Designing a minibinder for a Paracoccaceae host attachment protein

The surface this binder covers on the host attachment protein from Paracoccaceae is made mostly of loops, with a little strand and a helical stretch alongside. It offers a mixture of nonpolar side chains, charged groups and exposed backbone. The binder is a 71-residue minibinder that meets this surface with two helices.

Target sequence: MAYLPKGAWVVVADQGRAIVLENTGPAMAPDLRRIDEIAAEVAEATDRPGRMPDPGPGQRSALEEADLPRLAGERMIRDLTARLGTAARDGRFDALVIVAAPQVLGAFRAARCDAVAGRVVAELDRNLISQPLPKIADAVQRVLAA

Starting binder sequence: QEALRIVEEMYRENMKARIRGRRLLDRLLAAVKKDKEGFKGYKKIVKRFLKKSFEREVELEMMKEKIEKSE

Predicted structure:
């Protein structure tokens, strides 16, 4: 596929959030618009109510707290893929591009349903979430044209 | 003016056909899980139809642009 189709969706994600974009322009002149955003929620590690007199093994607590951002990111990706699954089955998009670092792409591949998988036309192994939308469109177009 | 209207109608019909073809592919994928050999060839035909629909989109955009520039 050489161009980003009109109505195609582009998802840009990192460990902390995902943005869902739609190409509202013609395939030869894409124009991305933001249509959804999801953020990972991390429970406050320091927001513990008063402990019982026995503080417990601090090392286990530290290991559990060190995993909170990863677990929140994994929950976010499952939520994202569920939303994408519903939208795909409802005919909201026919082509999908995923832009994310390898660990996030791996989580997406593991969580997505067949309807979403069948609509993925490209994956970019990059974190572009802070980039302006025209730069994201250019990066996507270059991968599709390769 | 008439050429432009025809191209725009072809564009809209191509988009409608893509949506319907995608829904048929989703239904065929479900059917293949139940009878893999009976529906295998139809999956390929629908996938080819969808690929052609994306190609037609670009061709129709190019045609529209040429008509608009000649006016």
């Amino acid at each position: 596929m050489a161009y980003l189709p009109k109505g195609a969706w582009v998802v840009v994600a990192d460990q902390g959030r995902a943005i869902v974009l739609e190409n509202t322009g013609p395939a030869m002149a894409p124009d991305l618009r933001r249509i959804d955003e999801i953020a990972a929620e991390v429970a406050e590690a320091t927001d513990r109510p008063g402990r019982m007199p026995d503080p417990g093994p601090g090392q286990r607590s530290a290991l559990e707290e060190a995993d909170l951002p990863r677990l929140a990111g994994e929950r976010m990706i499952r939520d994202l893929t569920a939303r994408l699954g519903t939208a795909a089955r409802d005919g909201r998009f026919d082509a999908l591009v995923i832009v994310a670092a390898p660990q996030v792409l791996g989580a997406f591949r593991a969580a997505r349903c067949d309807a979403v998988a069948g609509r993925v036309v490209a994956e970019l192994d990059r974190n572009l979430i802070s980039q302006p939308l025209p730069k994201i469109a250019d990066a996507v177009q270059r991968v599709l044209a390769a | 003016q008439e050429a432009l209207r025809i191209v725009e109608e072809m564009y809209r019909e191509n988009m409608k056909a893509r949506i319907r073809g995608r829904r048929l592919l989703d239904r065929l994928l479900a059917a293949v899980k139940k009878d893999k050999e009976g529906f295998k060839g139809y999956k390929k035909i629908v996938k080819r139809f969808l690929k052609k629909s994306f190609e037609r989109e670009v061709e129709l955009e190019m045609m529209k642009e040429k008509i608009e520039k000649s006016e």

All structures and outcomes here come from computed models of the interface, so they are predictions rather than measurements. Each candidate is made from the current lead, the best design up to that point, and compared with it. The starting binder is the first lead.

1. How would you describe the impact of R22Q on binding? Result: Strongly negative, the prediction says. In the current lead, R22 on the binder's first helix hydrogen bonds to the backbone of target D94 and G118 and rests against target R119, despite their shared positive charge. Glutamine removes that repulsion, yet the candidate has no reliable placement on the target. Its shorter polar side chain may give up the backbone bonds without supplying anything in return.

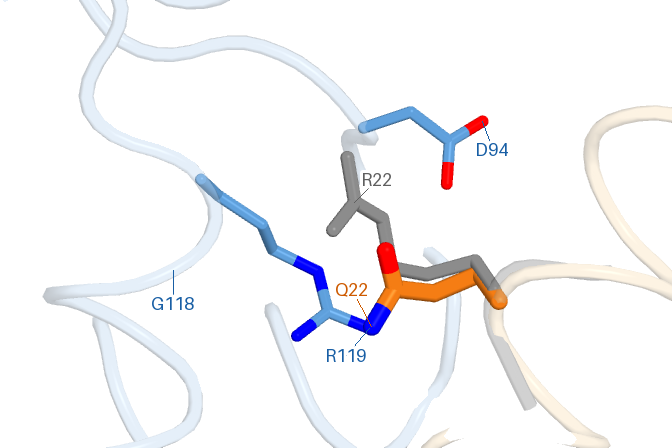
R22Q is overlaid on the earlier design's pose, with the old side chain in gray, the new one in orange and target D94, G118 and R119 in blue. Only one of the repeated predictions is pictured each time, with dashes for its possible hydrogen bonds; the description keeps to bonds found in a majority of the models.

2. Would F54M disrupt binding to the target? Result: Yes, predicted binding is severely disrupted. F54, on the binder's second helix, nestles among target M1, P5, D94 and A95. Methionine is also nonpolar, but no convincing complex forms with it. The likely reason is that a flexible chain cannot fill this patch as a broad, rigid ring does.

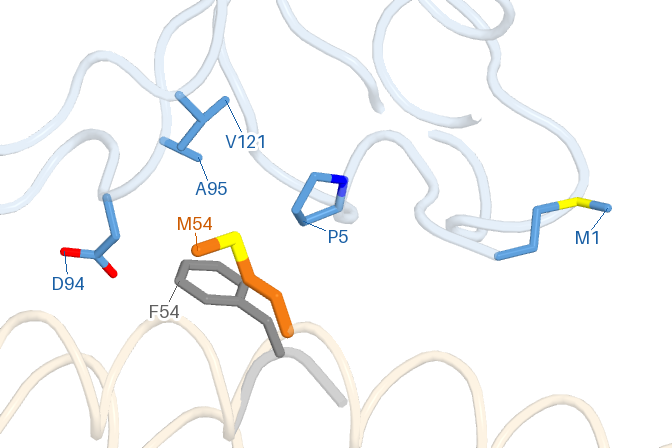
F54M is shown with target M1, P5, D94, A95 and V121.

3. Does D26G undermine what the current lead already does well against the target? Result: Yes, it badly undermines predicted binding. D26, on the binder's first helix, forms a salt bridge with target R119. Glycine has no side chain to offer and tends to destabilize helices, and either effect could explain why the binder's position becomes uncertain.

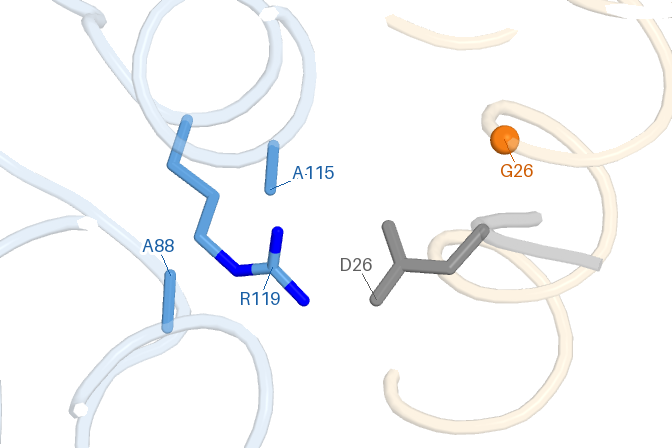
D26G is shown with target A88, A115 and R119.

4. Would you expect R22K to loosen this binder's hold on the target? Result: Yes, the modelled hold loosens greatly, and no dependable arrangement emerges. Lysine keeps the positive charge but lacks arginine's branched, hydrogen-bonding tip. It plausibly retains the repulsion from target R119 while serving the backbone of target D94 and G118 less well.

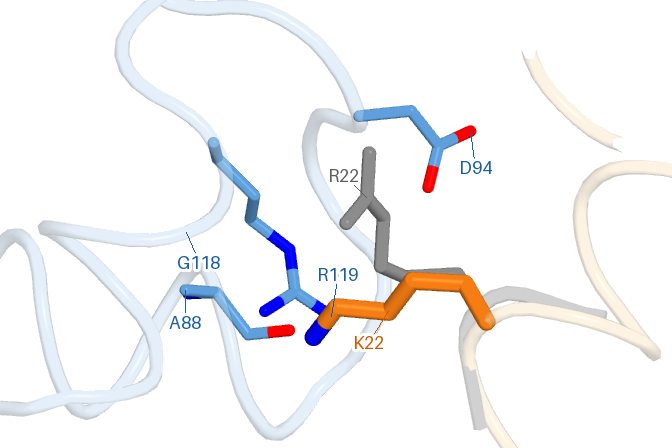
R22K is overlaid on the earlier design's pose, beside target A88, D94, G118 and R119.

5. With D26L, is binding to the target tightened or loosened? Result: Much loosened, by the look of the prediction. Leucine suits a helix but cannot replace the salt bridge to target R119, and the candidate finds no clear seat. This suggests that glycine's trouble at the same position goes beyond helix stability.

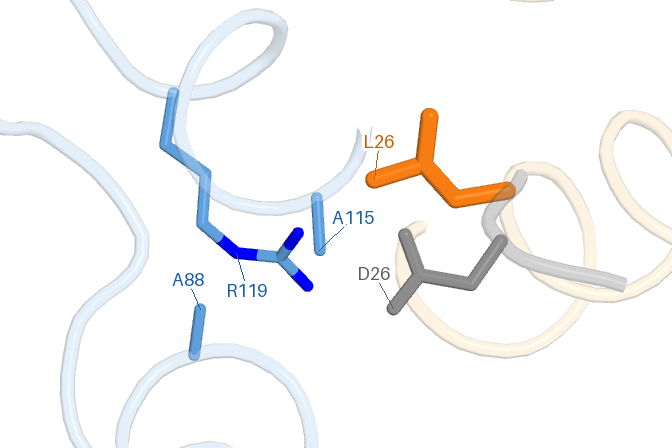
D26L is overlaid on the earlier design's pose, beside target A88, A115 and R119.

6. How would you describe the impact of E57Q on binding? Result: Very negative, as computed. E57, on the binder's second helix, lies against target P5 and hydrogen bonds to the backbone of target K6. Glutamine has nearly the same shape, yet it leaves the docking unresolved. The negative charge therefore seems to matter, perhaps because a carboxylate is the stronger hydrogen bond acceptor.

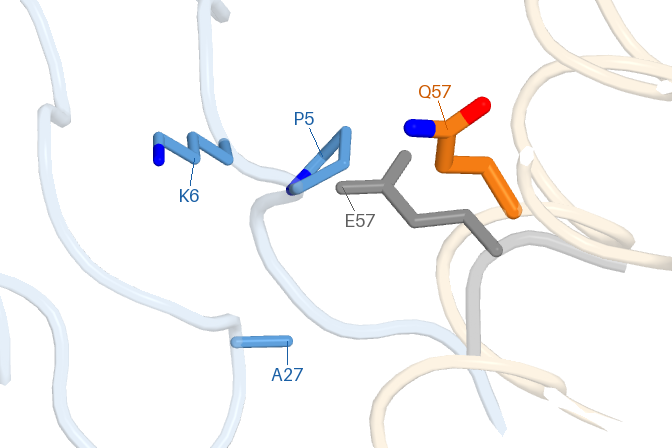
E57Q is shown with target P5, K6 and A27.

7. Would D26N+M62A disrupt binding to the target? Result: Yes, a large disruption is predicted. Asparagine removes the charge that binder D26 presents to target R119, while alanine cuts back the second-helix methionine that touches target M28. No trustworthy complex remains to inspect, and the loss cannot be divided between the substitutions.

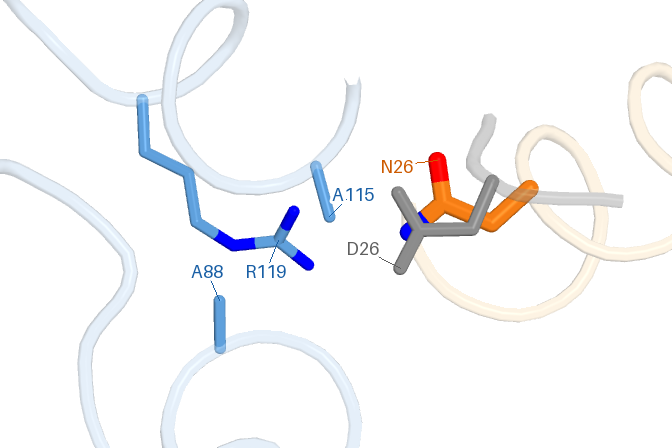
D26N is overlaid on the earlier design's pose, beside target A88, A115 and R119.

8. Does D26E undermine what the current lead already does well? Result: Yes, it undermines modelled binding severely. Glutamate keeps the charge that pairs with target R119, but the binder no longer settles into a definite position. In this lead, charge alone is apparently insufficient, and the extra length may fit poorly among the neighbouring side chains.

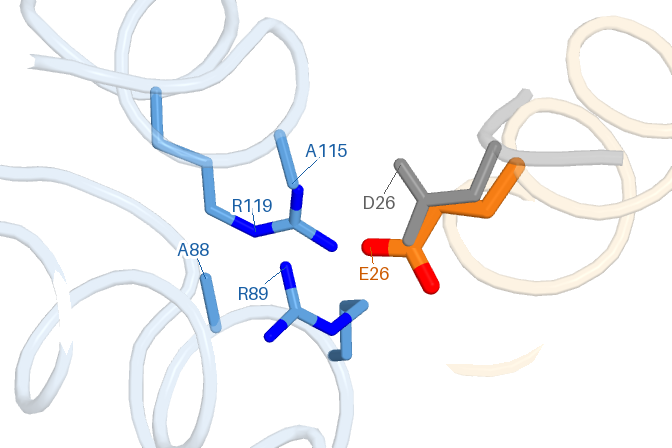
D26E is overlaid on the earlier design's pose, beside target A88, R89, A115 and R119.

9. Would you expect D26W to loosen the binder's hold? Result: Yes, the predicted hold is far looser. Tryptophan can stack against arginine in principle, but here it yields no credible docking. A bulky neutral ring appears to be a poor exchange for the salt bridge to target R119.

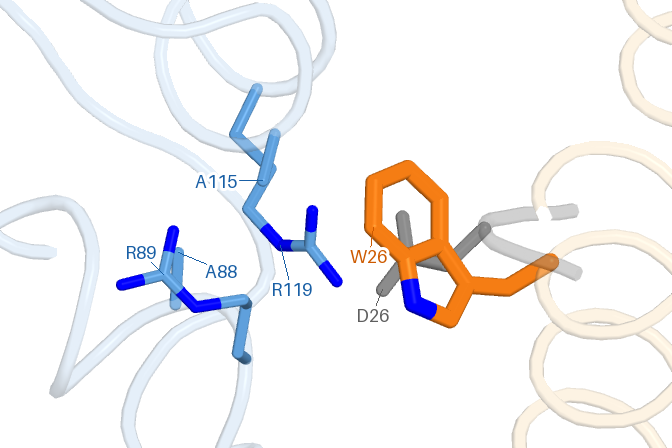
D26W is overlaid on the earlier design's pose, beside target A88, R89, A115 and R119.

10. With R22V, is binding tightened or loosened? Result: Tightened, by the look of the model. Valine gives up arginine's backbone hydrogen bonds and only grazes target D94 and R119. Meanwhile, K47 on the binder's second helix comes to rest on target G118 and hydrogen bonds to the backbone of target V120. Relief of charge repulsion cannot be the whole explanation, since neutral glutamine fares badly. A compact nonpolar side chain may let the helices settle more comfortably on the target. R22V is carried forward into the current lead.

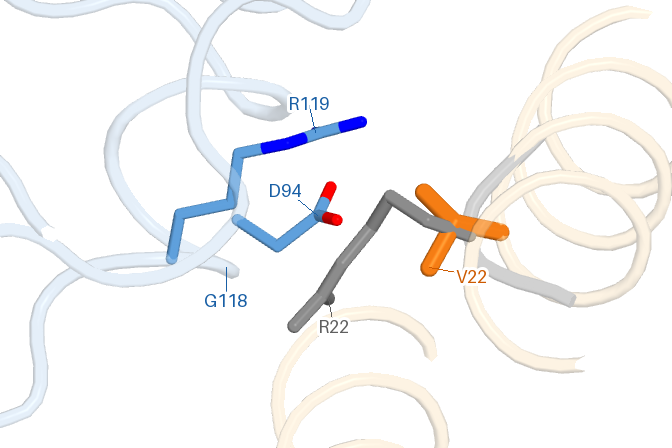
R22V is shown with target D94, G118 and R119.

11. How would you describe the impact of R18M+Y42M on binding? Result: Heavily negative, according to the prediction. In the current lead, R18 on the first helix leans on target D94, and Y42 on the second leans on target D114. With methionine at both positions, the binder has no well-defined placement. Each target aspartate loses a polar neighbour, which may matter, but neither substitution is tested alone.

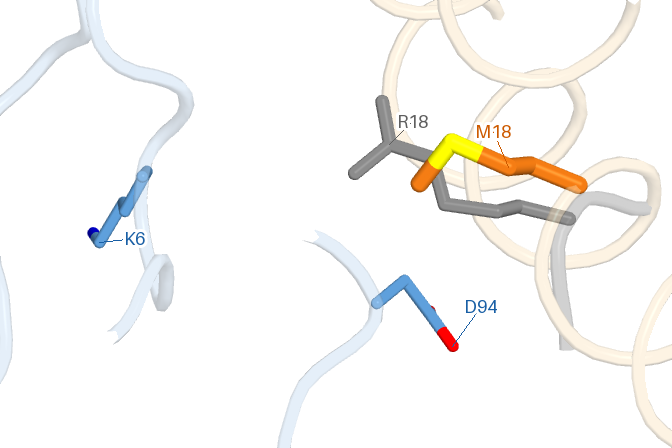
R18M is overlaid on the earlier design's pose, beside target K6 and D94.

12. Would K47R disrupt binding to the target? Result: No, predicted binding looks undisturbed. The binder's lysine contacts target G118 and the backbone of target V120, whereas arginine hydrogen bonds to the backbone of target A117. This looks like an even trade between long, positive side chains, and the current lead keeps K47.

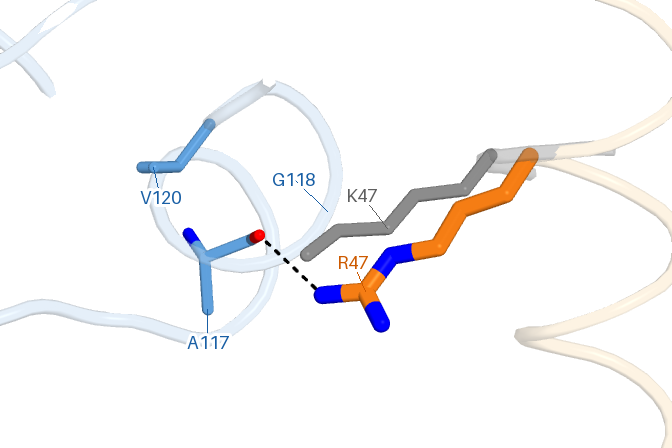
K47R is shown with target A117, G118 and V120.

13. Does I19K undermine what the current lead already does well? Result: No, it is predicted to build on it. I19, on the binder's first helix, has no consistent contact with the target. Lysine lies along target D94, forms a salt bridge with it and hydrogen bonds to the backbone of target G91. Its reach and positive tip seem well matched to this acidic loop. I19K joins R22V in the current lead.

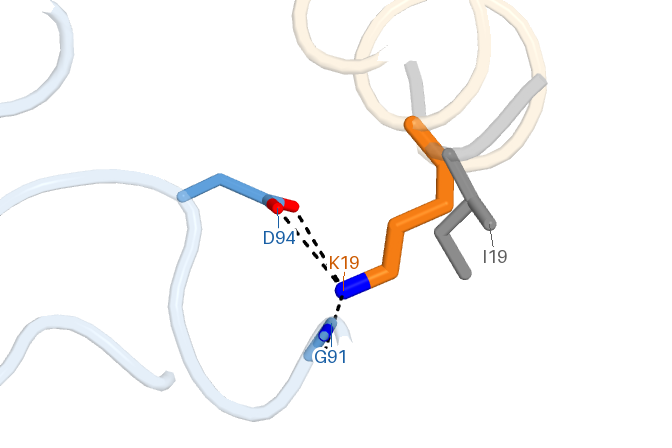
I19K is shown with target G91 and D94.

14. Would you expect L25Q+E57F to loosen the binder's hold? Result: Yes, the computed hold loosens sharply. On the first helix, binder L25 has no regular target contact, while glutamine touches target G118 and hydrogen bonds to its backbone. On the second, phenylalanine keeps E57's contact with target P5 but loses both the packing against target A27 and the hydrogen bond to the backbone of target K6. The binder also shifts: its R18 bonds to the backbone of target D94, its V22 meets target R119, its F54 meets target L144, and its V58 leaves target M28. New contacts evidently do not guarantee a gain. Candidate 6 makes the missing glutamate a reasonable suspect, although L25Q may contribute.

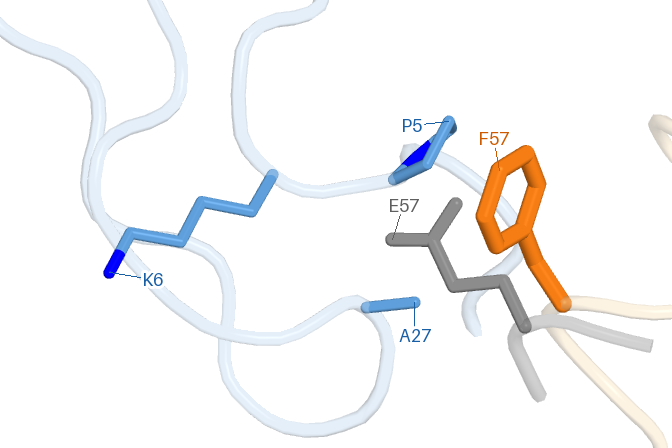
E57F is shown with target P5, K6 and A27.

15. With R18S, is binding tightened or loosened? Result: Greatly loosened, going by the prediction. Serine does not maintain arginine's contact with target D94, and binder K19 also stops packing against that aspartate. A new contact between binder V22 and target R119 does not compensate. R18 and K19 may work together, surrounding the target's acid with long, positive side chains.

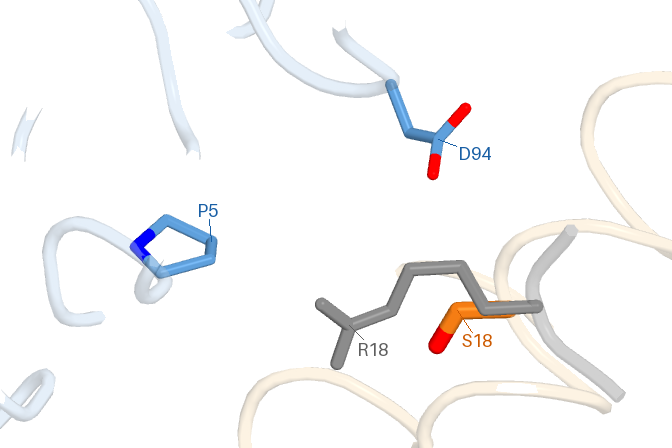
R18S is shown with target P5 and D94.

16. How would you describe the impact of R23S+D26E on binding? Result: Negligible, as far as the model can tell. On the binder's first helix, serine drops R23's faint contact with target R89 and D90. Glutamate preserves the salt bridge to target R119 and adds packing against target D114 and A115, while binder V22 and L29 pick up target R119 and A117, respectively. D26E alone is very damaging in candidate 8, so its effect seems to depend on its neighbours. R22V, I19K or R23S could account for the difference. Neither new substitution is carried forward.

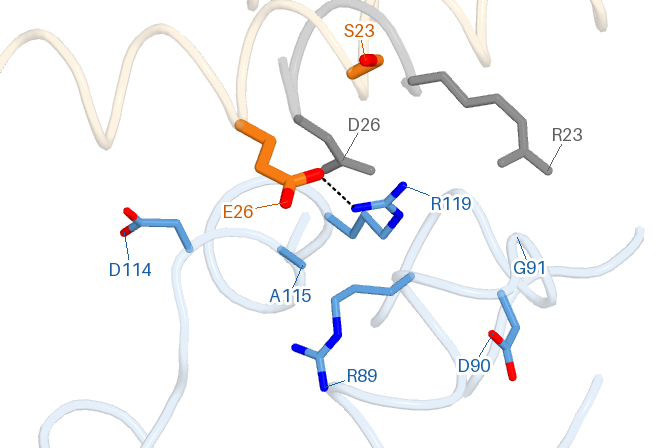
R23S+D26E is shown with target R89, D90, G91, D114, A115 and R119.

17. Would D26Y+K47T disrupt binding to the target? Result: Yes, binding is expected to suffer greatly. Tyrosine rests against target R119 but cannot form the salt bridge, and threonine loses what is by now only a glancing contact between binder K47 and target G118. The other neutral replacements of binder D26 point to the lost bridge as the likelier cause, though this pair does not isolate it.

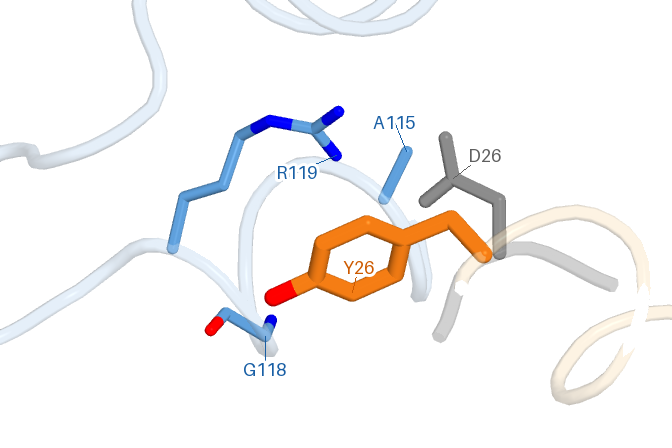
D26Y is shown with target A115, G118 and R119.

18. Does R18F+E57W undermine what the current lead already does well? Result: Yes, predicted binding falls steeply. Aromatic rings replace both the binder arginine beside target D94 and the binder glutamate that engages target P5, K6 and A27. The candidate cannot be placed with any certainty. This agrees with the losses from R18S and E57Q, but each ring's share is unknown.

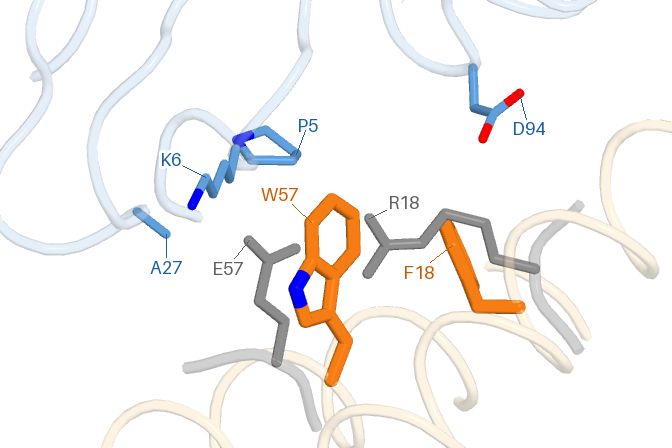
R18F+E57W is overlaid on the earlier design's pose, beside target P5, K6, A27 and D94.

19. Would you expect Q1S+K43L to loosen the binder's hold? Result: No, it tightens the predicted hold. Binder position 1 lies in a loop at the start of the chain and position 43 in the second helix, and neither makes lasting contact with the target before or after. Binder F54 regains a contact with target M1 that it has in the starting design. The contacts do not explain how the substitutions bring this about, or which one matters. Both are carried forward.

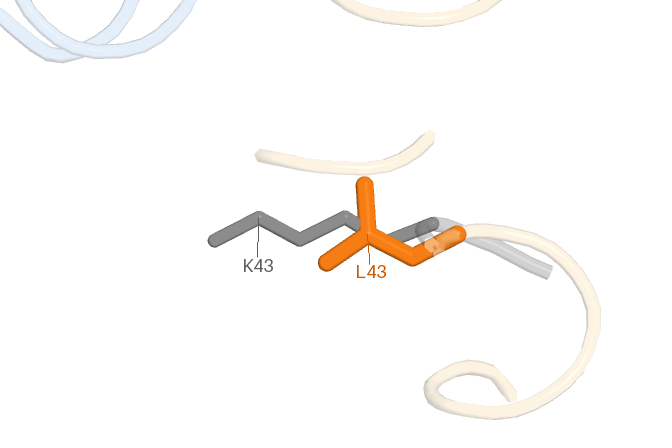
K43L is shown with no target residue near enough to be drawn.

The best design overall is candidate 19, which carries Q1S+I19K+R22V+K43L. It is predicted to bind far better than the starting design, and its interface is modelled with confidence.

Final binder sequence: SEALRIVEEMYRENMKARKRGVRLLDRLLAAVKKDKEGFKGYLKIVKRFLKKSFEREVELEMMKEKIEKSE

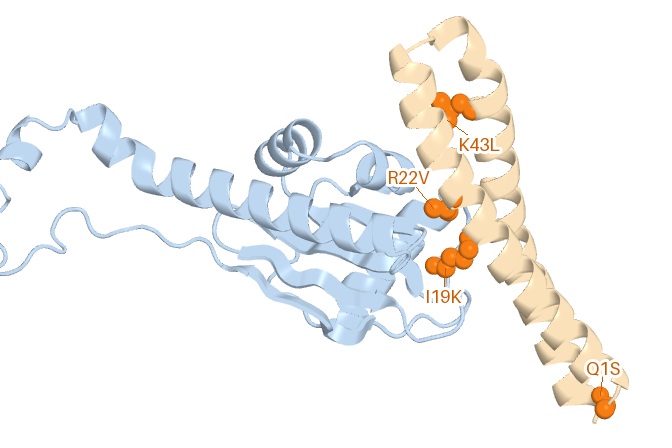
The whole final complex is shown with the target in pale blue, the binder in pale orange and the side chains that differ from the start as orange spheres.

On the binder's first helix, the predictions favor long, positive side chains at positions 18 and 19 beside target D94, a compact nonpolar valine at 22, and an acid at 26 to pair with target R119. Aspartate is the safer acid, since glutamate is tolerated in only one of the settings tried. Binder L25 rests on target G118, and binder L29 and K33 meet target D114 through packing and a salt bridge, respectively, though none of these is varied alone.

On the second helix, they favor the aromatic ring of F54 against target M1, P5 and A95, and the charged E57 against target P5 and the backbone of target K6. Binder V58, E61 and M62 cover target Y3 and the target loop from P26 to M28, with their individual importance untested. Binder position 47 accepts lysine or arginine, and S1 and L43 are favored as a pair despite making no steady target contact.

The predictions argue against neutralizing binder D26 or E57, shortening R18 to serine, trading F54 for methionine, or placing glutamine or lysine at position 22. Even chemically similar replacements can be costly in these models, so each side chain needs both the charge and the shape that suit its patch of the target.